# Reading a nanobody's interface with Veg, replacement by replacement

The starting design is a 123-residue nanobody that sits with its second binding loop, CDR2, against the target, the Veg protein from Bacillota. Structures and outcomes alike are computed rather than measured, with each effect judged by comparing predicted interfaces.

Target sequence: MIIKSDVEACKKNLESYIGRTVRLTSNGGRKRIIVHEGILDHCYPNMFTVRCDRKPTNAAQETVSYSYIDVLTKTVRIAAIAETQAS

Starting design: EVQLLESGGGEVQPGGSLRLSCAASGFSLKKYDMSWYRQAPGKQREWVSTITPVQIEIYAESVKGRFTISRDNAKNTLYLQMSSLRAEDTAVYYCARGPRSGSPGYSGDADVWGQGTLVTVKP

Predicted complex (target, then binder):
Amino acid sequence: MIIKSDVEACKKNLESYIGRTVRLTSNGGRKRIIVHEGILDHCYPNMFTVRCDRKPTNAAQETVSYSYIDVLTKTVRIAAIAETQAS
Amino acid sequence: EVQLLESGGGEVQPGGSLRLSCAASGFSLKKYDMSWYRQAPGKQREWVSTITPVQIEIYAESVKGRFTISRDNAKNTLYLQMSSLRAEDTAVYYCARGPRSGSPGYSGDADVWGQGTLVTVKP
């Protein structure tokens, strides 16, 4: 069972990755896997946003939102790639 | 007493797959950042991946897209699914309790380590 402290912990953890590239993987139904890749934008109290390039011929980036609950239930997997270490 | 025990290592052909397991005792895996590290002969120990209590997965660039970290909280076991293995992945792999070592904003290194399991990718 997911409680409010779990949501707050998820938000806190994600805040360390604002500005980093993240990959979000979810089930698109009919055994499809949906993958979005973009920059973690903002962490709001109950949801976070990712700036994705969805139409490269379009100048505007798309902002996609995700709930922390979807991450906690594994409805959405979120993966970050660590940047090369700097002192 | 807190312990971590890795298993699943072995020899594999290039392009092959292995799944490593890490059984935890004395604590609940779900409450901690859990990490995999590896150390090739003659090299420094290298962080590979971390999974957080809130299911965020973090990977080193060198393993991006080839390795998947996961855990089974009911079995109190951490996993590393490795695929598309290469010779440079040959190393002793360690399970660790704690965040990525040396990361800014973290209080230090992992505080519990397993004994390691050897993965050899034959040429």
């Amino acid at each position: 069972m997911i409680i409010k402290s779990d949501v707050e912990a998820c938000k806190k953890n994600l805040e360390s990755y604002i500005g980093r590239t993240v990959r979000l993987t979810s089930n698109g139904g009919r055994k499809r896997i949906i993958v979005h890749e973009g920059i973690l934008d903002h962490c709001y109290p109950n949801m976070f946003t990712v700036r994705c390039d969805r139409k490269p011929t379009n100048a505007a980036q798309e902002t996609v939102s995700y709930s922390y609950i979807d991450v906690l239930t594994k409805t959405v997997r979120i993966a970050a790639i660590a940047e090369t270490q700097a002192s | 007493e807190v312990q971590l025990l890795e298993s699943g290592g072995g020899e594999v052909q290039p392009g092959g797959s292995l799944r490593l397991s890490c059984a935890a005792s004395g604590f609940s895996l779900k409450k901690y950042d859990m990490s995999w590290y590896r150390q090739a002969p003659g090299k420094q120990r290298e962080w590979v991946s971390t999974i957080t209590p809130v299911q965020i997965e973090i990977y080193a660039e060198s393993v991006k897209g080839r390795f998947t970290i996961s855990r089974d909280n009911a079995k109190n076991t951490l996993y590393l699914q490795m695929s598309s293995l290469r010779a440079e992945d040959t190393a002793v792999y360690y399970c660790a309790r704690g965040p990525r070592s040396g990361s800014p904003g973290y209080s230090g290194d992992a505080d519990v380590w397993g004994q390691g399991t050897l993965v050899t990718v034959k040429p």

Numbering is sequential along each chain, not by an antibody scheme.

Binder E57 and Y59 lie along a target strand, forming backbone-to-backbone hydrogen bonds with I78, A80 and A82. Both rest against target A79, and E57 also forms a salt bridge with target R77. Binder V54 meets the target's helical residues A9, C10, N13 and L72, while binder I56 touches N13, L14 and I78. Binder T52, Q55 and I58 contact target N13, K74 and Y17, respectively. From the nanobody framework, W47 reaches target A82, and E61 and K64 lean on target I81.

## Round 1: I56M

If the binder undergoes I56M, its complex with the target is predicted to form about as readily. Methionine keeps isoleucine's contacts with target L14 and I78 and trades N13 for Y17 and A80, while binder T52 stops touching N13. A flexible hydrophobic chain seems to fit here, with gains offsetting losses. The starting design stays.

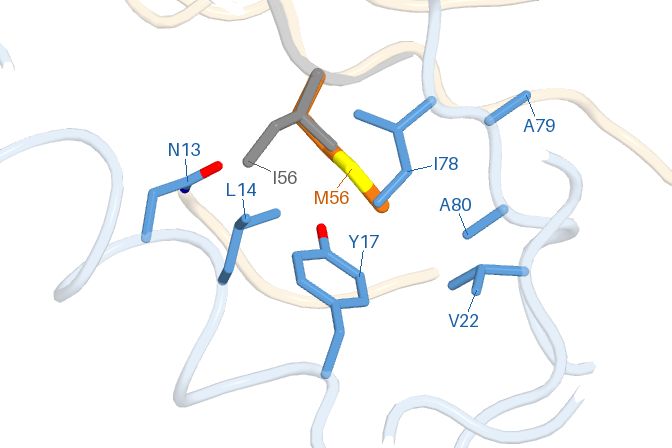
I56M near target N13, L14, Y17, I78 and A80, with the old side chain gray, the new one orange and target residues blue. The close-ups each come from a single predicted structure, whose polar contacts are dashed; only those that persist from model to model count as bonds in the text.

## Round 2: E57M

Note on E57M: predicted binding goes down sharply. Glutamate pairs with target R77 while its backbone bonds to I78 and A80; with methionine, the binder cannot be placed reliably. Methionine has the same backbone groups but no charge, which suggests that the salt bridge helps hold the strand pairing in place. E57 is kept.

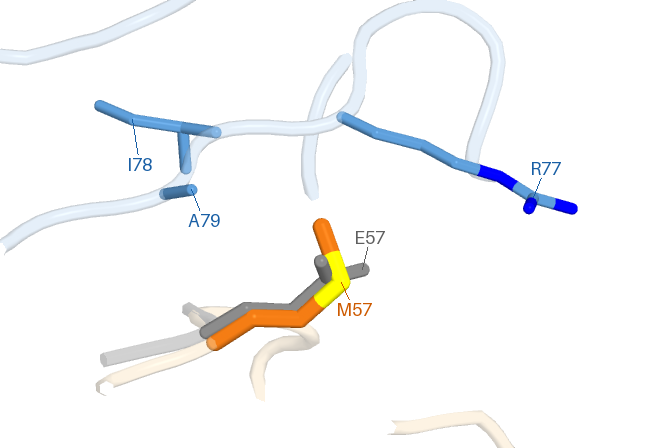
E57M beside target R77, I78 and A79.

## Round 3: I56W, P104S and Y106I

Adding I56W, P104S and Y106I to the binder is expected to make binding much weaker. Beforehand, I56 nestles against target N13, L14 and I78, and the two CDR3 residues have no lasting contact. Afterward, no trustworthy complex emerges. Tryptophan may be too bulky for the site, but its effect cannot be separated from the loop changes. None is carried forward.

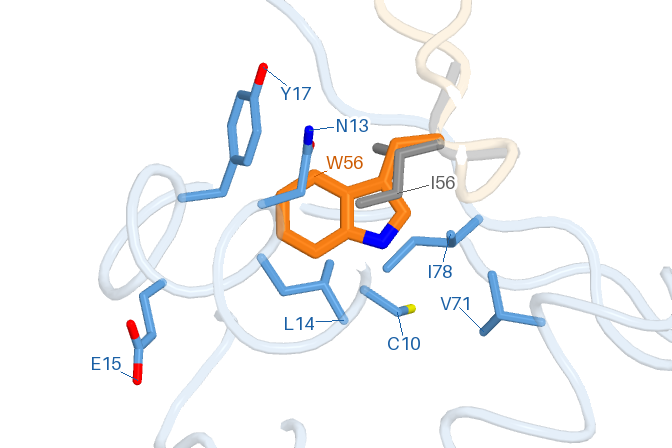
I56W laid onto the earlier design's pose, among target N13, L14, Y17 and I78.

## Round 4: Q55G, G98E and R100K

If Q55G, G98E and R100K are engineered into this binder, the target is predicted to find it a looser partner. Glutamine's contact with target K74 disappears, and glycine only grazes I78. Binder V54 loses target A9, although T52 gains a hydrogen bond to N13. CDR3 positions 98 and 100 make no consistent contact before or after. Removing the side chain at 55 could loosen CDR2, but that replacement is not tested alone. The starting design remains the best so far.

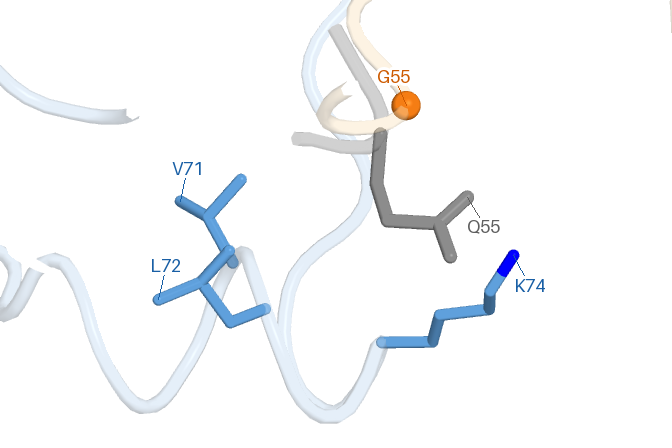
Q55G near target V71, L72 and K74.

## Round 5: Q55N, I56L and S103P

Relative to the best design so far, Q55N, I56L and S103P make the nanobody a better predicted binder. Asparagine, one carbon shorter than glutamine, still touches target K74 and adds hydrogen bonds to the backbone of V71 and L72. Leucine keeps target L14 and I78 and exchanges N13 for Y17. In CDR3, P103 brushes Y17, where serine had no regular contact, and binder T52 switches from packing against N13 to hydrogen bonding with it.

The shorter amide may be well placed to satisfy exposed backbone groups of the target helix, but the credit belongs to the set. All three replacements are carried forward.

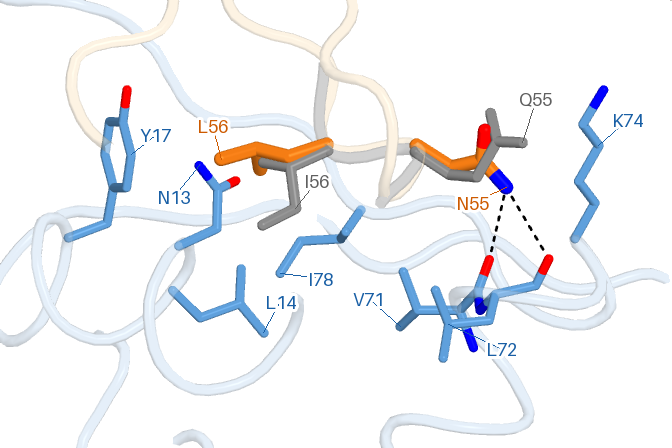
I56L and Q55N with target L14, Y17, V71, L72, K74 and I78.

## Round 6: S28P, I58V and G102S

If the binder undergoes S28P, I58V and G102S, the modelled complex should form about as readily. Binder I58 now touches target Y17 and A82, and the smaller valine preserves both contacts, so the extra carbon appears dispensable. Position 28 in CDR1 and position 102 in CDR3 have no stable partner in either version. The round 5 design stays.

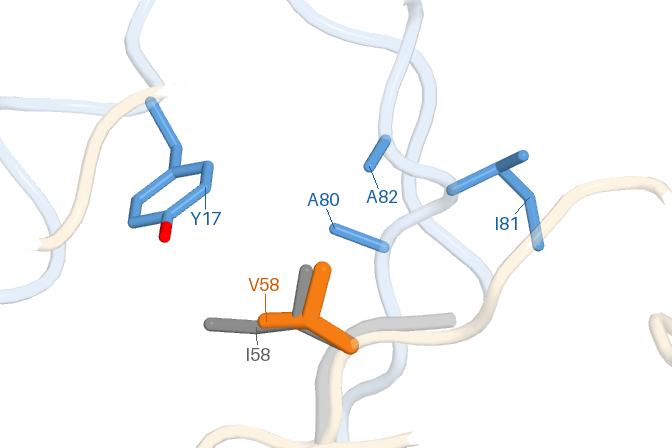
I58V near target Y17, A80, I81 and A82.

## Round 7: L56G, I58T and Y59F

Note on L56G, I58T and Y59F: computed binding falls steeply. No dependable arrangement is found, so only the old contacts offer clues. Glycine removes the side chain lying against target L14, Y17 and I78. Threonine puts a polar group where isoleucine meets Y17 and A82, and phenylalanine drops the hydroxyl of the tyrosine over A79. Lost hydrophobic packing is a plausible cause, though no single replacement is isolated. All are discarded.

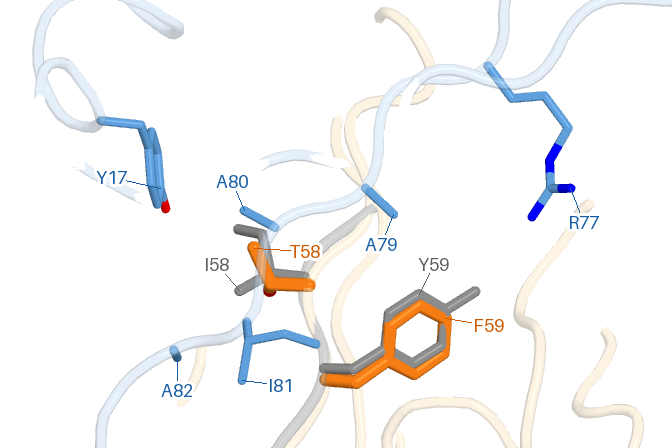
Y59F and I58T laid onto the earlier design's pose, near target Y17, R77, A79 and A82.

## Round 8: Y106E

Adding Y106E to the binder should leave predicted binding about the same. Neither tyrosine nor glutamate at this CDR3 position holds a contact with the target, which probably explains why so large a chemical change matters so little. Binder T52 regains its packing against target N13, without evident benefit. The replacement is not kept.

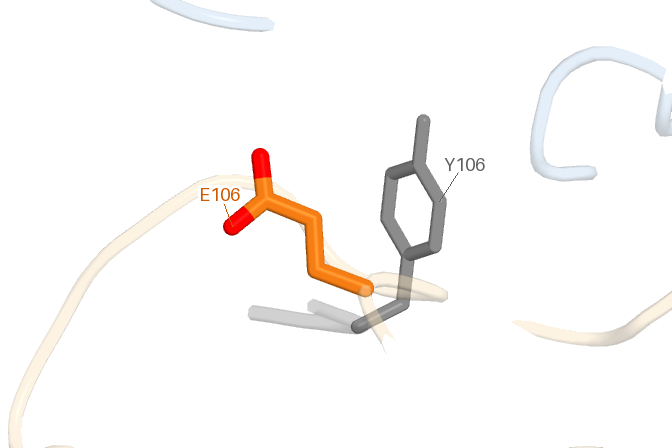
Y106E with the old binder laid onto the new pose and no target residue close enough to draw.

## Round 9: E57V, I58Y and Y59F

If E57V, I58Y and Y59F are engineered into this binder, the target is expected to find it a far looser partner. All three alter the stretch paired with the target strand, and the variant has no reliable placement. Valine cannot form the salt bridge to target R77, echoing round 2, and a larger ring at 58 might crowd target Y17 and A82. Y59F again comes with other changes, so its own effect is unknown. The round 5 design stands.

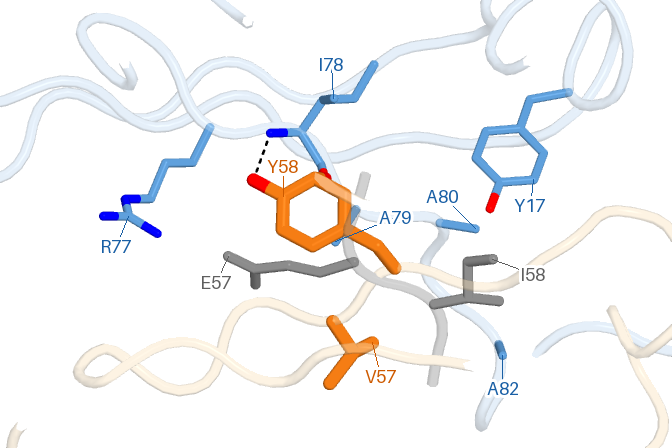
I58Y and E57V alongside target Y17, R77, A79 and A82.

## Round 10: Y106L

Relative to the best design so far, Y106L gives a roughly equivalent binder in the prediction. Leucine, like tyrosine, finds no persistent partner, and binder T52 again settles against target N13. With charged and hydrophobic replacements faring alike, position 106 seems to contribute little. Tyrosine stays.

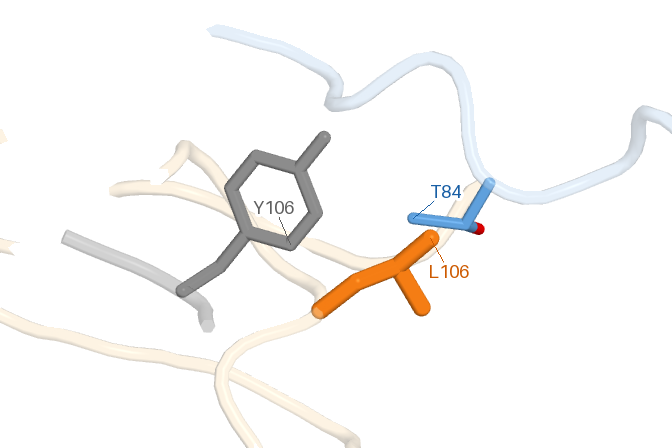
Y106L near target T84, with the old binder laid onto the new pose.

## Round 11: V54F

If the binder undergoes V54F, its complex is predicted to form about as readily as before. Phenylalanine touches the same target residues as valine, A9, C10, N13 and L72, and binder T52 picks up packing with N13. This helical patch apparently accommodates a larger hydrophobic group without rewarding it. V54 is retained.

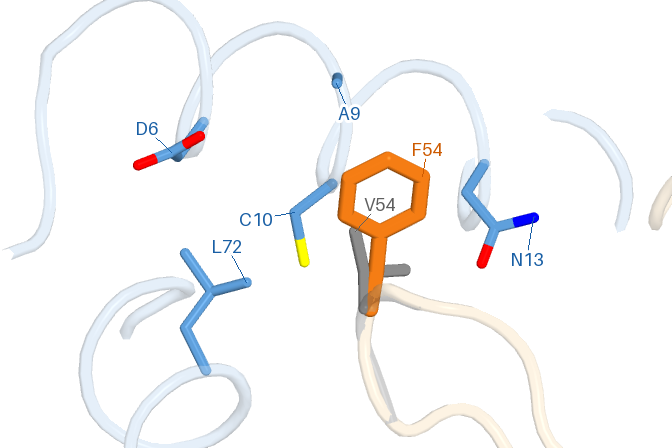
V54F against target A9, C10, N13 and L72.

## Round 12: T52K

Note on T52K: predicted binding goes up. In the best design so far, threonine only hydrogen bonds to target N13, whereas lysine both bonds to it and packs against it. A long carbon chain with a polar tip plausibly suits this double role. Still, threonine regains packing in rounds 8, 10 and 11 without benefit, so the contact alone is an incomplete explanation. As the only change, T52K earns the credit and joins the round 5 replacements.

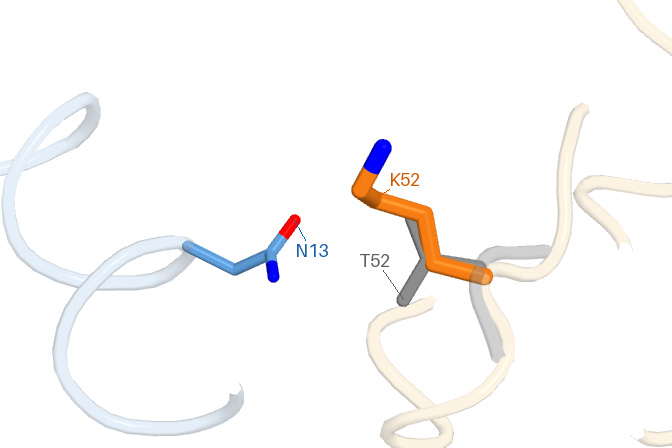
T52K beside target N13.

## Round 13: V54R

Adding V54R to the binder is predicted to make binding much weaker. Valine sits on target A9, C10, N13 and L72, but the arginine variant yields no convincing complex. Since phenylalanine is tolerated in round 11, size alone is an unlikely cause. The cost of burying a charge against a mostly nonpolar patch fits both results. The round 12 design stays.

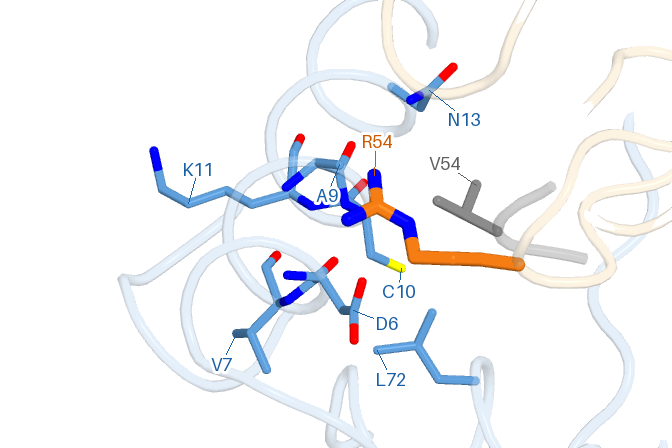
V54R laid onto the earlier design's pose, near target D6, A9, C10, N13 and L72.

## Round 14: Y106E

If Y106E is engineered into the binder that now carries K52, the target is expected to find it an essentially unchanged partner. As in round 8, neither side chain engages the target consistently, so the position appears permissive in both backgrounds. The replacement is left behind.

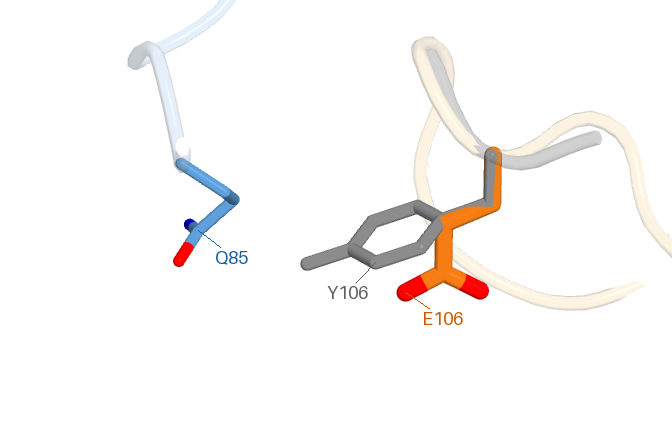
Y106E near target Q85.

## Round 15: P104G

Relative to the best design so far, P104G makes a binder of about equal predicted strength. Proline now skims target Y17 and A82. With glycine, the binder backbone at 104 hydrogen bonds to target S16, and that of neighboring G105 bonds to Y17. The cost of ordering a more flexible loop may cancel what these bonds offer. P104 is kept.

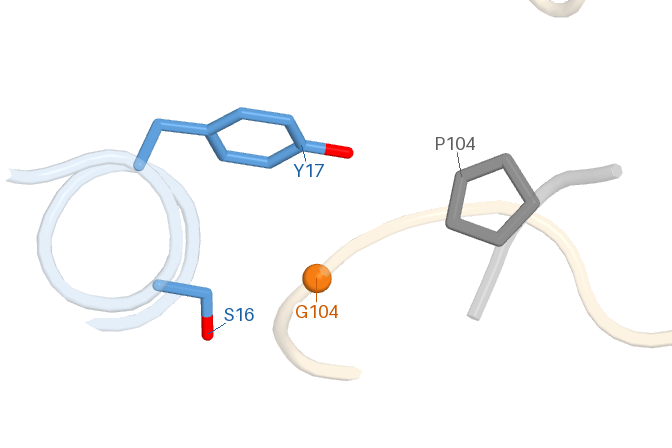
P104G near target S16 and Y17, with the old binder laid onto the new pose.

## Round 16: K52L, V54W and L56V

If the binder undergoes K52L, V54W and L56V, its complex is predicted to form far less readily. The new arrangement is too uncertain to read. Leucine's side chain cannot reproduce lysine's hydrogen bond to target N13, tryptophan may overfill the patch around A9 and L72, and valine may fall short of L14, Y17 and I78. Any of these could contribute, and none is adopted.

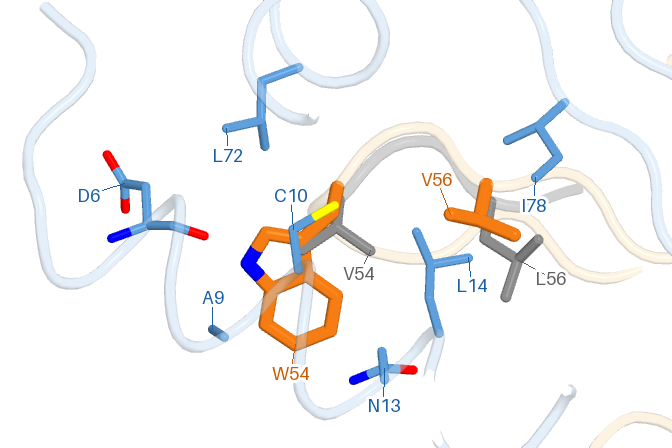
V54W and L56V among target A9, C10, N13, L14, L72 and I78.

## Round 17: N55D

Note on N55D: modelled binding drops a long way. Aspartate gains a salt bridge with target K74 but loses asparagine's hydrogen bonds to the backbone of V71 and L72. Elsewhere, binder Y59 gains contact with target I81, and binder V54 loses A9.

The two side chains have nearly the same shape, but charged aspartate cannot donate hydrogen bonds to backbone carbonyls. The likely lesson is that those bonds are worth more here than a new charge pair. N55 stays.

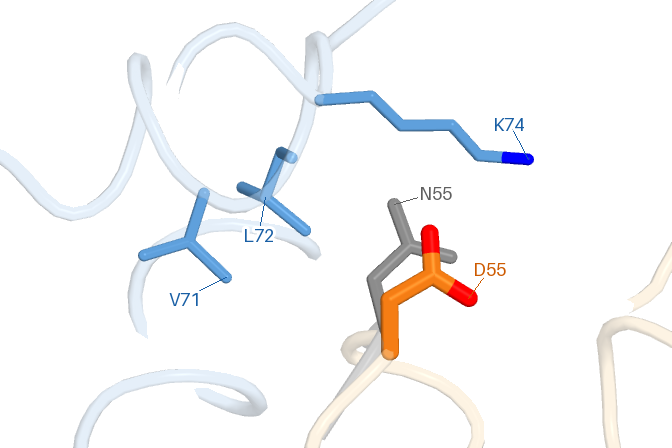
N55D with target V71, L72 and K74.

## Round 18: R100K, G105Y and S107G

Adding R100K, G105Y and S107G should make little difference to predicted binding. The new tyrosine rests against target R20, where glycine has no lasting contact, while positions 100 and 107 remain unengaged. As in round 15, extra CDR3 contact brings no clear net gain, and the set is not kept.

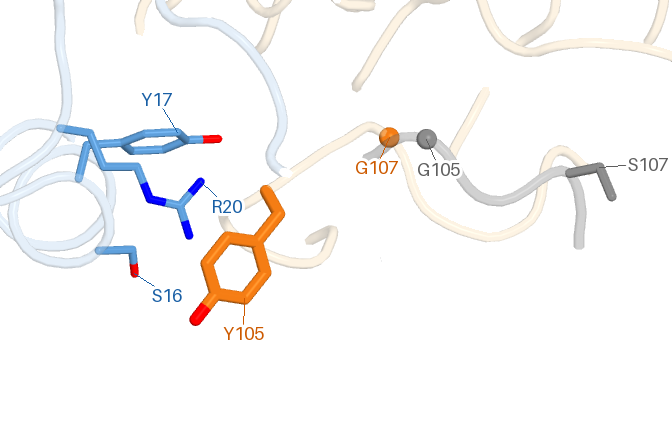
G105Y and S107G near target S16, Y17 and R20, with the old binder laid onto the new pose.

## The final design

The overall best is the round 12 design, carrying T52K, Q55N, I56L and S103P. It is predicted to bind far better than the start, with moderate confidence in the modelled interface. Framework R71 of the binder also makes a backbone hydrogen bond with target K74, though their positive charges lie close together.

Final sequence: EVQLLESGGGEVQPGGSLRLSCAASGFSLKKYDMSWYRQAPGKQREWVSTIKPVNLEIYAESVKGRFTISRDNAKNTLYLQMSSLRAEDTAVYYCARGPRSGPPGYSGDADVWGQGTLVTVKP

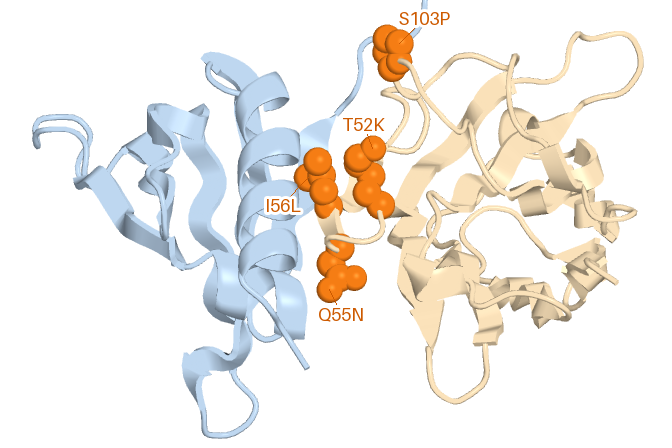
The whole final complex, with the target pale blue, the binder pale orange and side chains that differ from the start as orange spheres.

## What this target wants from a binder

The predictions favor an interface carried by CDR2, with binder positions 57 and 59 bonded along the target strand and framework W47, E61 and K64 alongside. They favor glutamate at 57 opposite target R77, and lysine at 52 against target N13. At 55 they favor asparagine, a short hydrogen bond donor that reaches the backbone of target V71 and L72.

Around these polar contacts, they favor hydrophobic side chains: valine or phenylalanine at 54, a medium-sized chain such as leucine at 56, and isoleucine or valine at 58. CDR3 appears more forgiving, especially at 106, and the separate value of P103 is unknown.

The predictions argue against removing the charge at 57, placing arginine at 54 or putting aspartate at 55. More tentatively, because the evidence comes from combined replacements, they also discourage glycine at 55 and very small or very bulky residues at 56.